# Fitting an antibody Fv to an Hfx-Cass5 domain protein

How can an antibody cover a surface where opposite charges sit side by side, among small hydroxyl groups and hydrophobic patches? Polar groups give up water when buried, so they need suitable partners in return. This was the problem posed by a mostly helical site on the integron cassette protein Hfx-Cass5 domain-containing protein from Saccharospirillum sp. MSK14-1. All structures and binding effects described here were computed, not measured.

Target sequence: MIVEEISKIEILENGEMYLVLSSGGKEEYHNIYREAAEVYWDRERKAFKAPTPRKWSHVDWYKHIVSVAASGLRLSLQVSDNTIWVNVPEPTKSEILGLIK

Starting Fv: VH: EVQLQESGPSLVKPSQTLSLTCSVTGDSVTNGLWSWIRKFPGNKLEYMGYIYADGSINYHPSLKSRISITRDTSKNQHYLQLSSVTTEDTATYYCANMIKGYWGEGTLVTVSA VL: DIVLTQSPATLSVTPGDSVSLSCRASQSVILALHWYQQKSHESPRLLIKYGIFLASGIPSRFSGSGSGTDFTLSINSVETEDFGMYFCQQLWGAGITFGGGTKLEIK

Here is the predicted structure of the unmutated complex.
Amino acid sequence: MIVEEISKIEILENGEMYLVLSSGGKEEYHNIYREAAEVYWDRERKAFKAPTPRKWSHVDWYKHIVSVAASGLRLSLQVSDNTIWVNVPEPTKSEILGLIK
Amino acid sequence: EVQLQESGPSLVKPSQTLSLTCSVTGDSVTNGLWSWIRKFPGNKLEYMGYIYADGSINYHPSLKSRISITRDTSKNQHYLQLSSVTTEDTATYYCANMIKGYWGEGTLVTVSA
Amino acid sequence: DIVLTQSPATLSVTPGDSVSLSCRASQSVILALHWYQQKSHESPRLLIKYGIFLASGIPSRFSGSGSGTDFTLSINSVETEDFGMYFCQQLWGAGITFGGGTKLEIK
Repeated sequence: MIVEEISKIEILENGEMYLVLSSGGKEEYHNIYREAAEVYWDRERKAFKAPTPRKWSHVDWYKHIVSVAASGLRLSLQVSDNTIWVNVPEPTKSEILGLIK
Repeated sequence: EVQLQESGPSLVKPSQTLSLTCSVTGDSVTNGLWSWIRKFPGNKLEYMGYIYADGSINYHPSLKSRISITRDTSKNQHYLQLSSVTTEDTATYYCANMIKGYWGEGTLVTVSA
Repeated sequence: DIVLTQSPATLSVTPGDSVSLSCRASQSVILALHWYQQKSHESPRLLIKYGIFLASGIPSRFSGSGSGTDFTLSINSVETEDFGMYFCQQLWGAGITFGGGTKLEIK
């Protein structure tokens, strides 16, 4: 698998969540929509995008994006000490960081 | 609607090569991960190998010396060859896309003298 | 290889019962796990994709839960059509493995 560092996790006011890649990504990452419903590659933001949650939490969407990237794109998306967290509630951040272990 | 259909012989003699074809409609063999799985008597599933969208191959380690998976993108087909078969290779063979969870109908292949 | 261990091996129930089937992975797959049903003489049927998402056309009495190493398939009020084999399959990265299966049978 190719490692992609996440430089920023941002939740917008409308609830959409973006996982921004340090590398800026590749054109083929737009193909994620074929593997997962409602997950897209945002070329302008250089990020994988999840929709505003309905039944699922932001943590559920994070897990989903990481799992689809690993299986469908063979990408290992990784949070690091350099990751910037924008508008992410502390409980959500703590849960995501707990997945690294 | 995606459909996968296995075709090939139902009876193969020991030491011969088993050759199967998977015909795909409703999706492209260049998208995702296209694999062969077999089910032994007793309901044990064994992943055999796959061909990925970029043409790269992965084989189960126990089969590496005997297996070949290839594709023909113009026919939208992928293929399994398993050489030097024995009676222990008797199984129902499936082609599948393991990411999307699509499976063919399966074809029983018996290895017998 | 990521080993998937399913339990129990066999589960005998009466229609109307609610049941849970377990799949444990030898290392974390986060949500990269599918659940299948396979009845006699049929191909596997995708029930749950990515741990928790109900596949298209699957009745809502089926649900998936868990993440990481511990996954559960739940069937609320088992119907007679639900008897058969249930498999988990992980799809983390390049490797693909299956659990040994759980047979759901009528008591």

Numbering runs sequentially along each chain. Antibody residues carry the prefix VH or VL, and unprefixed residues belong to the target.

In the starting model, the VL loops lay along the target helix containing K63, H64, S67 and S71, while VH reached R34, E35 and R74. Each round altered the working design, meaning the best one found up to that point.

## 1. VH Y52S and VL F53Y

Together, VH Y52S and VL F53Y greatly reduced predicted binding. In CDR-H2, VH Y52 had hydrogen-bonded to the G72 backbone and rested against R74, while VL F53 in CDR-L2 had contacted W56 and H64. The variant could not be placed reliably on the target. Serine may have been too short to replace tyrosine, but the effects of the two changes could not be separated, and neither was kept.

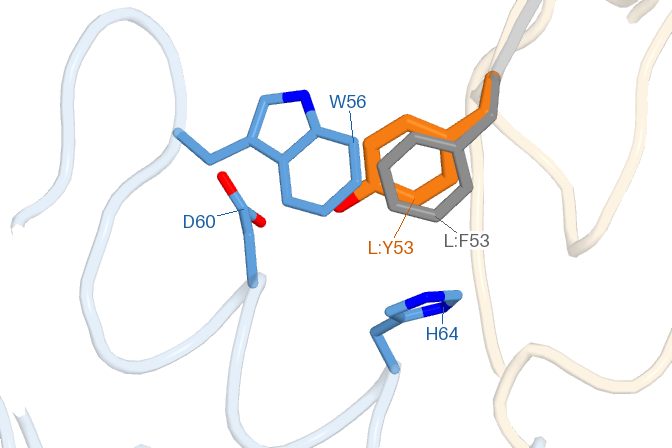
VL F53Y overlaid on the earlier pose, with the old side chain gray, the new one orange, and target W56, D60 and H64 blue. These views use one predicted model apiece and draw its polar contacts as dashes; the text counts only contacts that most of the models share.

## 2. VH N31S, VL L31N and VL G95P

The variant with VH N31S, VL L31N and VL G95P ranked far lower and was dropped. VH N31 had hydrogen-bonded to R34. VL L31, in CDR-L1, had leaned on K63 and bonded to S67 through its backbone, whereas VL G95 had no lasting contact. No dependable binding geometry emerged, so lost hydrophobic contact and a proline-stiffened loop were only possible explanations.

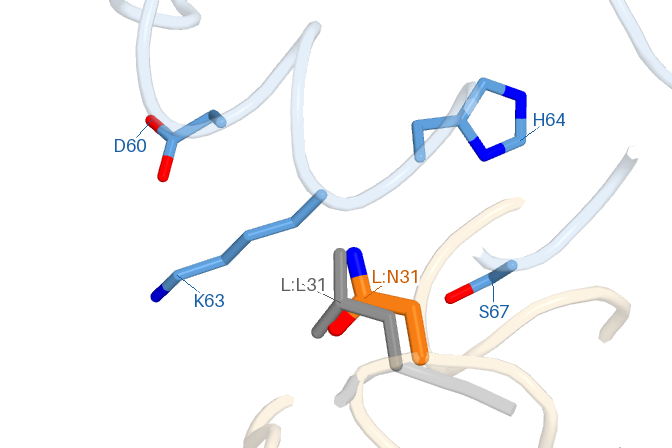
VL L31N with target D60, K63, H64 and S67.

## 3. VH D54E, VL L31N and VL A32P

Combining VH D54E, VL L31N and VL A32P was predicted to be strongly deleterious. VH D54 had formed a salt bridge with R74, and both VL residues had made backbone hydrogen bonds to S67. Proline lacks an amide hydrogen and restricts the backbone, which could have disrupted that arrangement, although the new complex was too uncertain to show it. The starting design stayed.

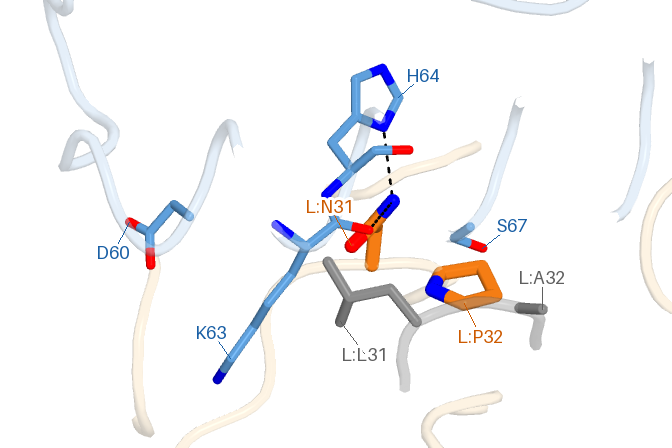
VL L31N and VL A32P with target D60, K63, H64 and S67.

## 4. VH K100R and VL A94E

With VH K100R and VL A94E, predicted binding improved, and both entered the working design. The CDR-H3 lysine had only grazed R34 and E35. Arginine lay against both and hydrogen-bonded to the R34 backbone, despite bringing two positive charges close. In CDR-L3, glutamate replaced an alanine with no regular partner and formed a salt bridge with R74. Either change, or both, could have supplied the gain.

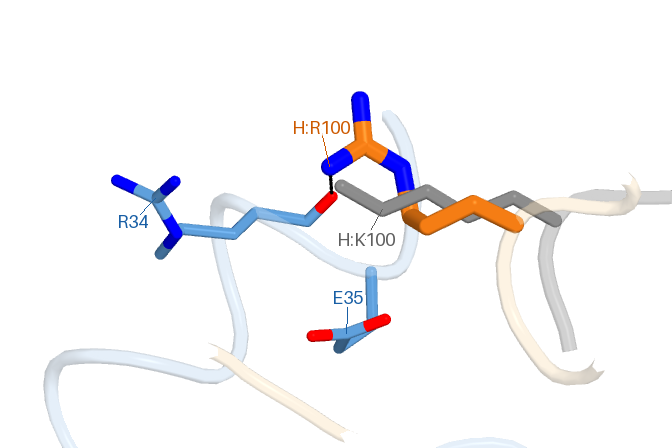
VH K100R with target R34 and E35.

## 5. VH Y52L and VL Y50S

VH Y52L paired with VL Y50S ranked far below the working design and was discarded. VL Y50 had spread across H64, S67 and V68 and hydrogen-bonded to S71, a span that serine could hardly cover. Leucine likewise lacked the hydroxyl of VH Y52, which had bonded to the G72 backbone. These were plausible costs, but the variant had no trustworthy placement to confirm them.

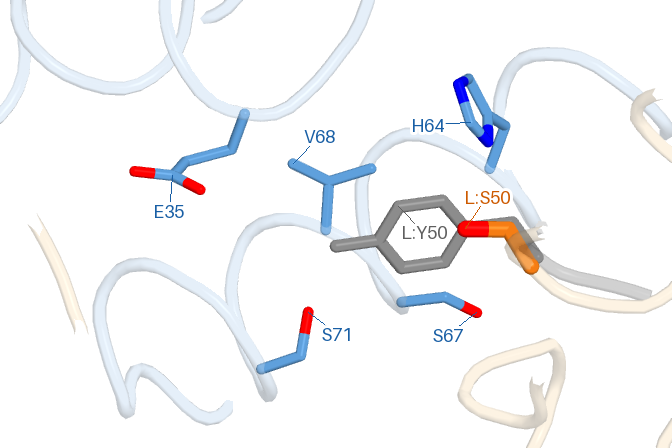
VL Y50S overlaid on the earlier pose, with target E35, H64, S67, V68 and S71.

## 6. VH D27W and VL G93S

The modelled interface deteriorated with VH D27W and VL G93S, so neither was retained. In CDR-H1, tryptophan still touched R34 but gave up the aspartate's salt bridge. VL G93 had shared a backbone hydrogen bond with A70, whereas serine made no persistent contact. Its neighbours also suffered, as VL W92 lost contact with M1. New contacts from VL F53 to A37 and W61 apparently did not compensate.

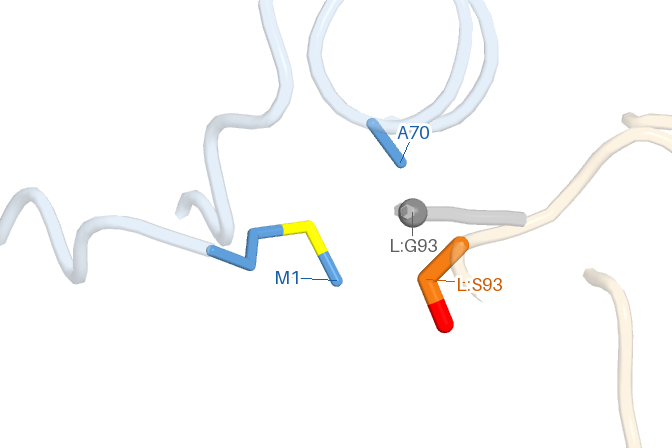
VL G93S with target M1 and A70.

## 7. VH N31D and VH I99S

VH N31D and VH I99S were jointly predicted to be beneficial and were carried forward. VH N31 had by then merely rested against R34. Aspartate formed a salt bridge there and hydrogen-bonded to the target's own N31. VH I99 had contacted E35, S71 and G72, while serine stayed against S71 and hydrogen-bonded to E35.

Both changes thus gave a charged target residue a complementary partner, which probably helped. The contacts also rearranged: VH Y50 and VH L33 engaged R74, while VH D54 and VH S56 lost their bonds to it and VH Y52 lost its bond to G72.

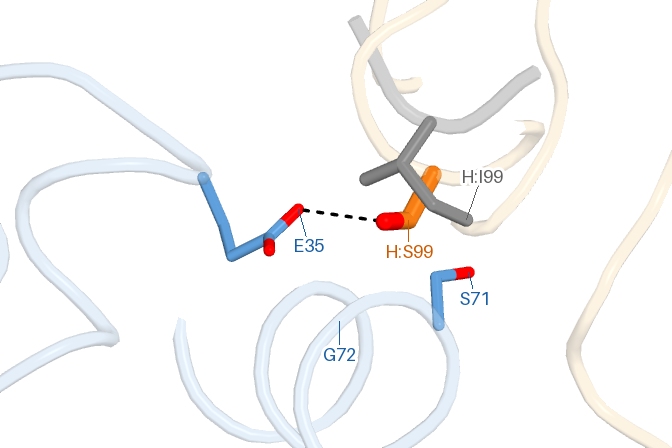
VH I99S with target E35, S71 and G72.

## 8. VL L91A

On its own, VL L91A improved predicted binding and was adopted. Leucine had pressed against S71 and R74, with backbone hydrogen bonds to both. Alanine kept the S71 contact and the bond to R74. Around it, VL H34 gained a hydrogen bond to S71, and VL I96 and the VL E94 backbone reached R74, though some VH contacts lapsed. The smaller side chain seemed to let its neighbours settle closer.

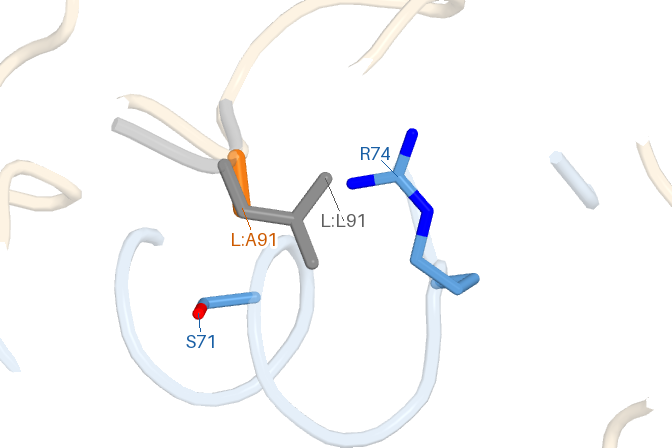
VL L91A with target S71 and R74.

## 9. VH S99D and VL G93F

After VH S99D and VL G93F, the modelled interface deteriorated sharply, and the pair was rejected. Aspartate bonded to S71 and the G72 backbone, but put a negative charge beside E35, where serine had offered a hydrogen bond. Phenylalanine kept the glycine's backbone bond to R74 and added contacts with M1, A70 and S76, yet VL E94 and VL I96 lost contacts with R74. Repulsion, crowding or both may have outweighed the additions.

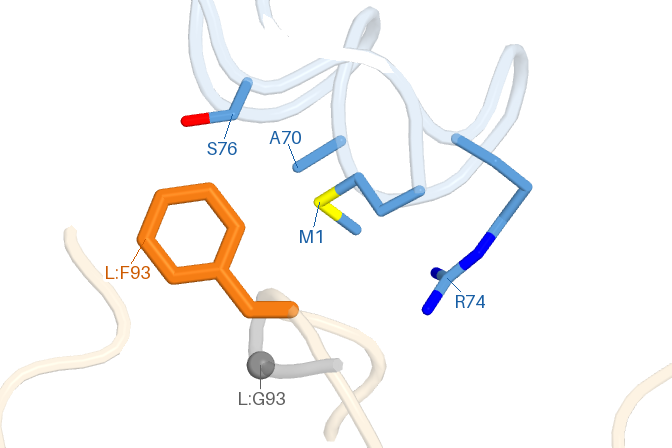
VL G93F with target M1, A70, R74 and S76.

## 10. VH M98Q

VH M98Q left predicted binding essentially unchanged. Neither side chain at this CDR-H3 position engaged the target consistently, and contacts gained elsewhere, with R34 and S67, brought no evident advantage. Methionine stayed.

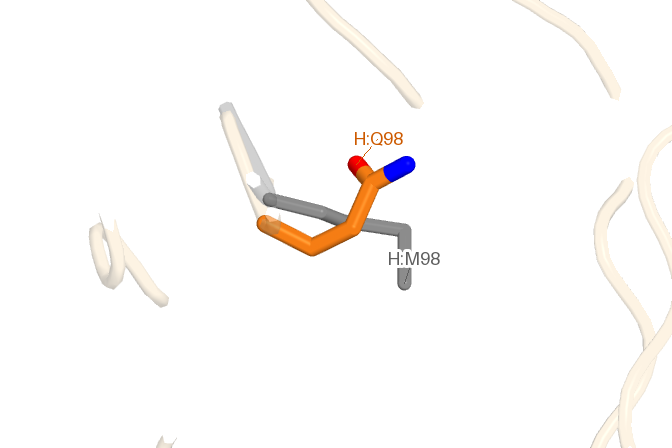
VH M98Q, with no target residue near enough to be drawn.

## 11. VH L33E and VL H34N

The combination of VH L33E and VL H34N ranked much lower and was set aside. Glutamate lay against R74 as leucine had, but formed no salt bridge, so it may have shed water for little return. Asparagine scarcely reached S71, losing the histidine's hydrogen bond. The share of each change was unresolved.

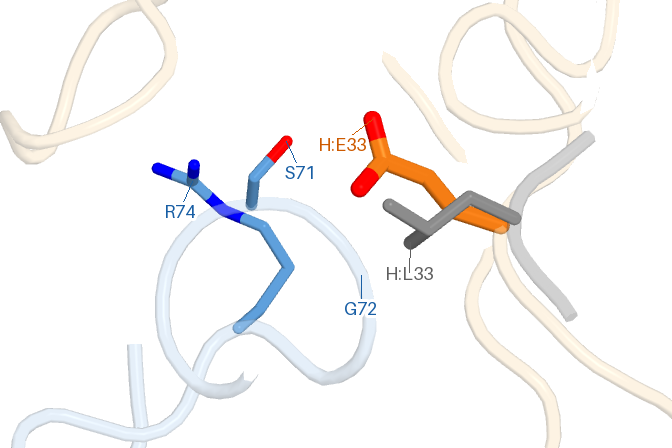
VH L33E with target S71, G72 and R74.

## 12. VH L33I and VL E94D

VH L33I with VL E94D was predicted to be neutral, and the working design stood. Isoleucine preserved the contact with R74 and also touched G72. VL E94 had by now shifted to M1, holding R74 through its backbone instead of a salt bridge. Aspartate lost the packing against M1 but kept the hydrogen bonds to both residues, consistent with a conservative exchange.

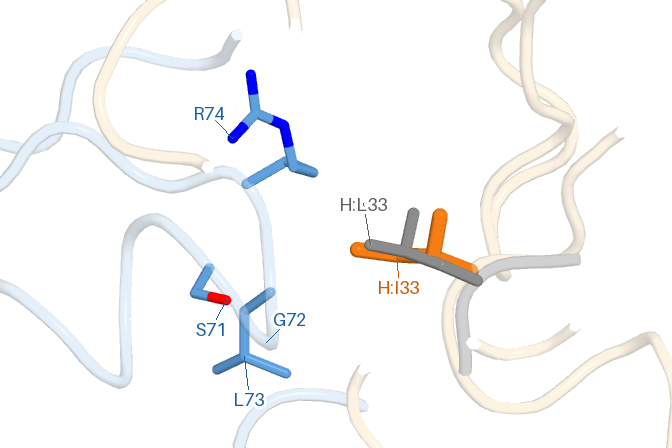
VH L33I with target S71, G72, L73 and R74.

## 13. VH D31Q and VH Y50D

Introducing VH D31Q and VH Y50D reduced predicted binding, and neither was kept. Glutamine replaced the salt bridge to R34 with a hydrogen bond and lost the bond to target N31. Aspartate made the opposite trade at R74, replacing the tyrosine's hydrogen bond with a salt bridge. Charge may have been worth more beside R34, although removing the aromatic ring could also have been costly.

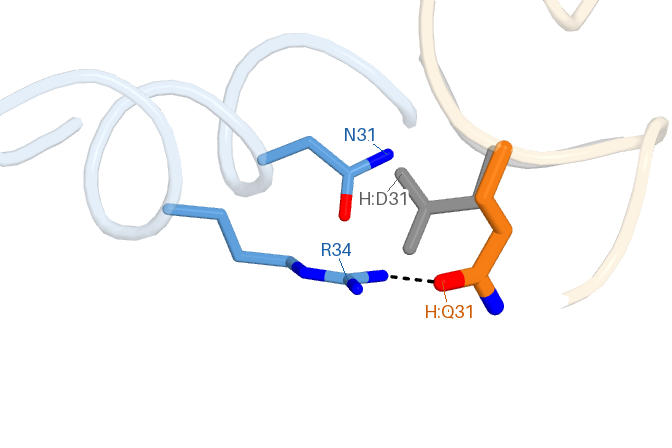
VH D31Q with target N31 and R34.

## 14. VH A53S

The VH A53S variant ranked about level with the working design and was not adopted. Neither residue at this CDR-H2 position had a stable target partner, so the added hydroxyl presumably had little to contribute.

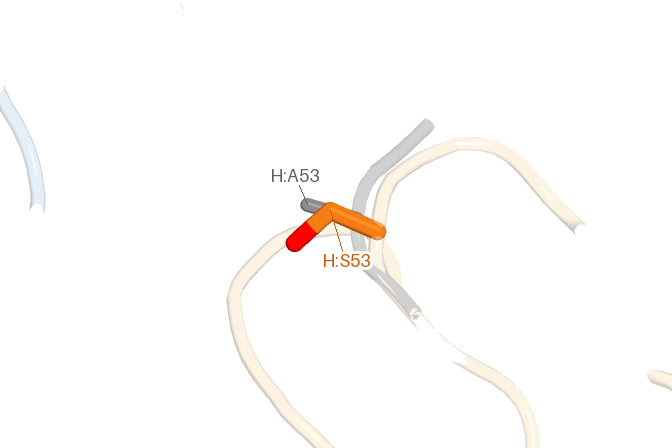
VH A53S, with no target residue within drawing range.

## 15. VH D54S, VL G51A and VL F53M

With VH D54S, VL G51A and VL F53M, the modelled interface improved, and all three were kept. Having lost R74 in round 7, VH D54 sat near the negatively charged E28, and neutral serine plausibly relieved that repulsion. VL M53 retained the phenylalanine's contact with H64 but not W56, and VL position 51 had no regular target contact before or after. The VL A32 backbone also regained its bond to S67. No single change could be credited.

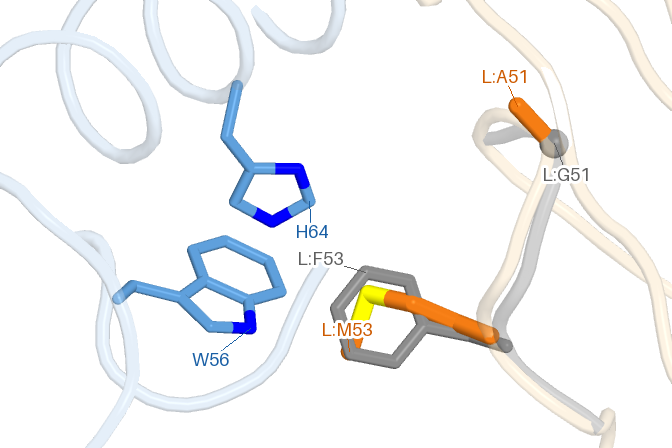
VL F53M and VL G51A with target W56 and H64.

## 16. VH S54R and VL L31K

VH S54R and VL L31K together were predicted to be highly deleterious and were discarded. VH S54 had only brushed E28, while VL L31 had lain against K63 and H64 and bonded to S67 through its backbone. Lysine might have been repelled by K63, but without a reliable model of the complex, the bulky arginine remained a suspect too.

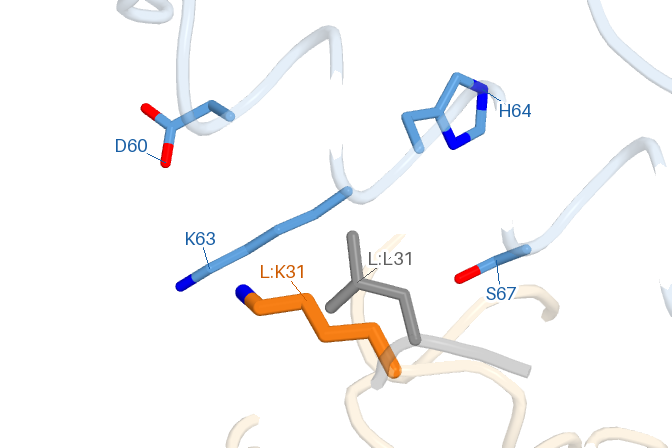
VL L31K overlaid on the earlier pose, with target D60, K63, H64 and S67.

## The resulting design

The design from round 15 was the best overall, ranking far above the start with a confidently modelled interface. It carried N31D, D54S, I99S and K100R in VH, and G51A, F53M, L91A and A94E in VL.

Final Fv: VH: EVQLQESGPSLVKPSQTLSLTCSVTGDSVTDGLWSWIRKFPGNKLEYMGYIYASGSINYHPSLKSRISITRDTSKNQHYLQLSSVTTEDTATYYCANMSRGYWGEGTLVTVSA VL: DIVLTQSPATLSVTPGDSVSLSCRASQSVILALHWYQQKSHESPRLLIKYAIMLASGIPSRFSGSGSGTDFTLSINSVETEDFGMYFCQQAWGEGITFGGGTKLEIK

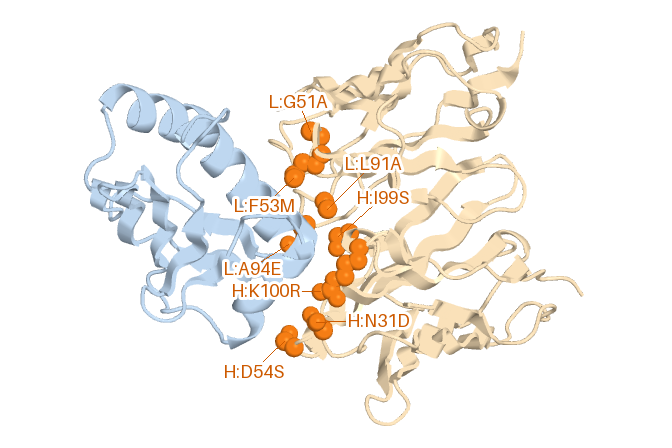
The final complex, with the target pale blue, the Fv pale orange and side chains that differ from the start as orange spheres.

## What the predictions favored

Around R34 and E35, the predictions favored complementary polar groups: aspartates at VH 27 and 31 for R34, and serine at VH 99 with arginine at VH 100 for E35. Along the helix from K63 to S71, the best design retained nonpolar and aromatic cover from VL L31, VL Y50 and VL W92, with hydrogen bonds from the CDR-L1 backbone and VL H34. R74 was best served by an aliphatic residue at VH 33, tyrosine at VH 50 and the CDR-L3 backbone, with small residues at VL 91 and 93. Either acidic residue appeared acceptable at VL 94.

The predictions argued against placing acids beside E28 or E35, putting polar or charged residues at VL 31, enlarging VL G93, or removing the tyrosines at VH 52 and VL 50. Only the gain from VL L91A was isolated, so the other preferences remain inferences from changes made together.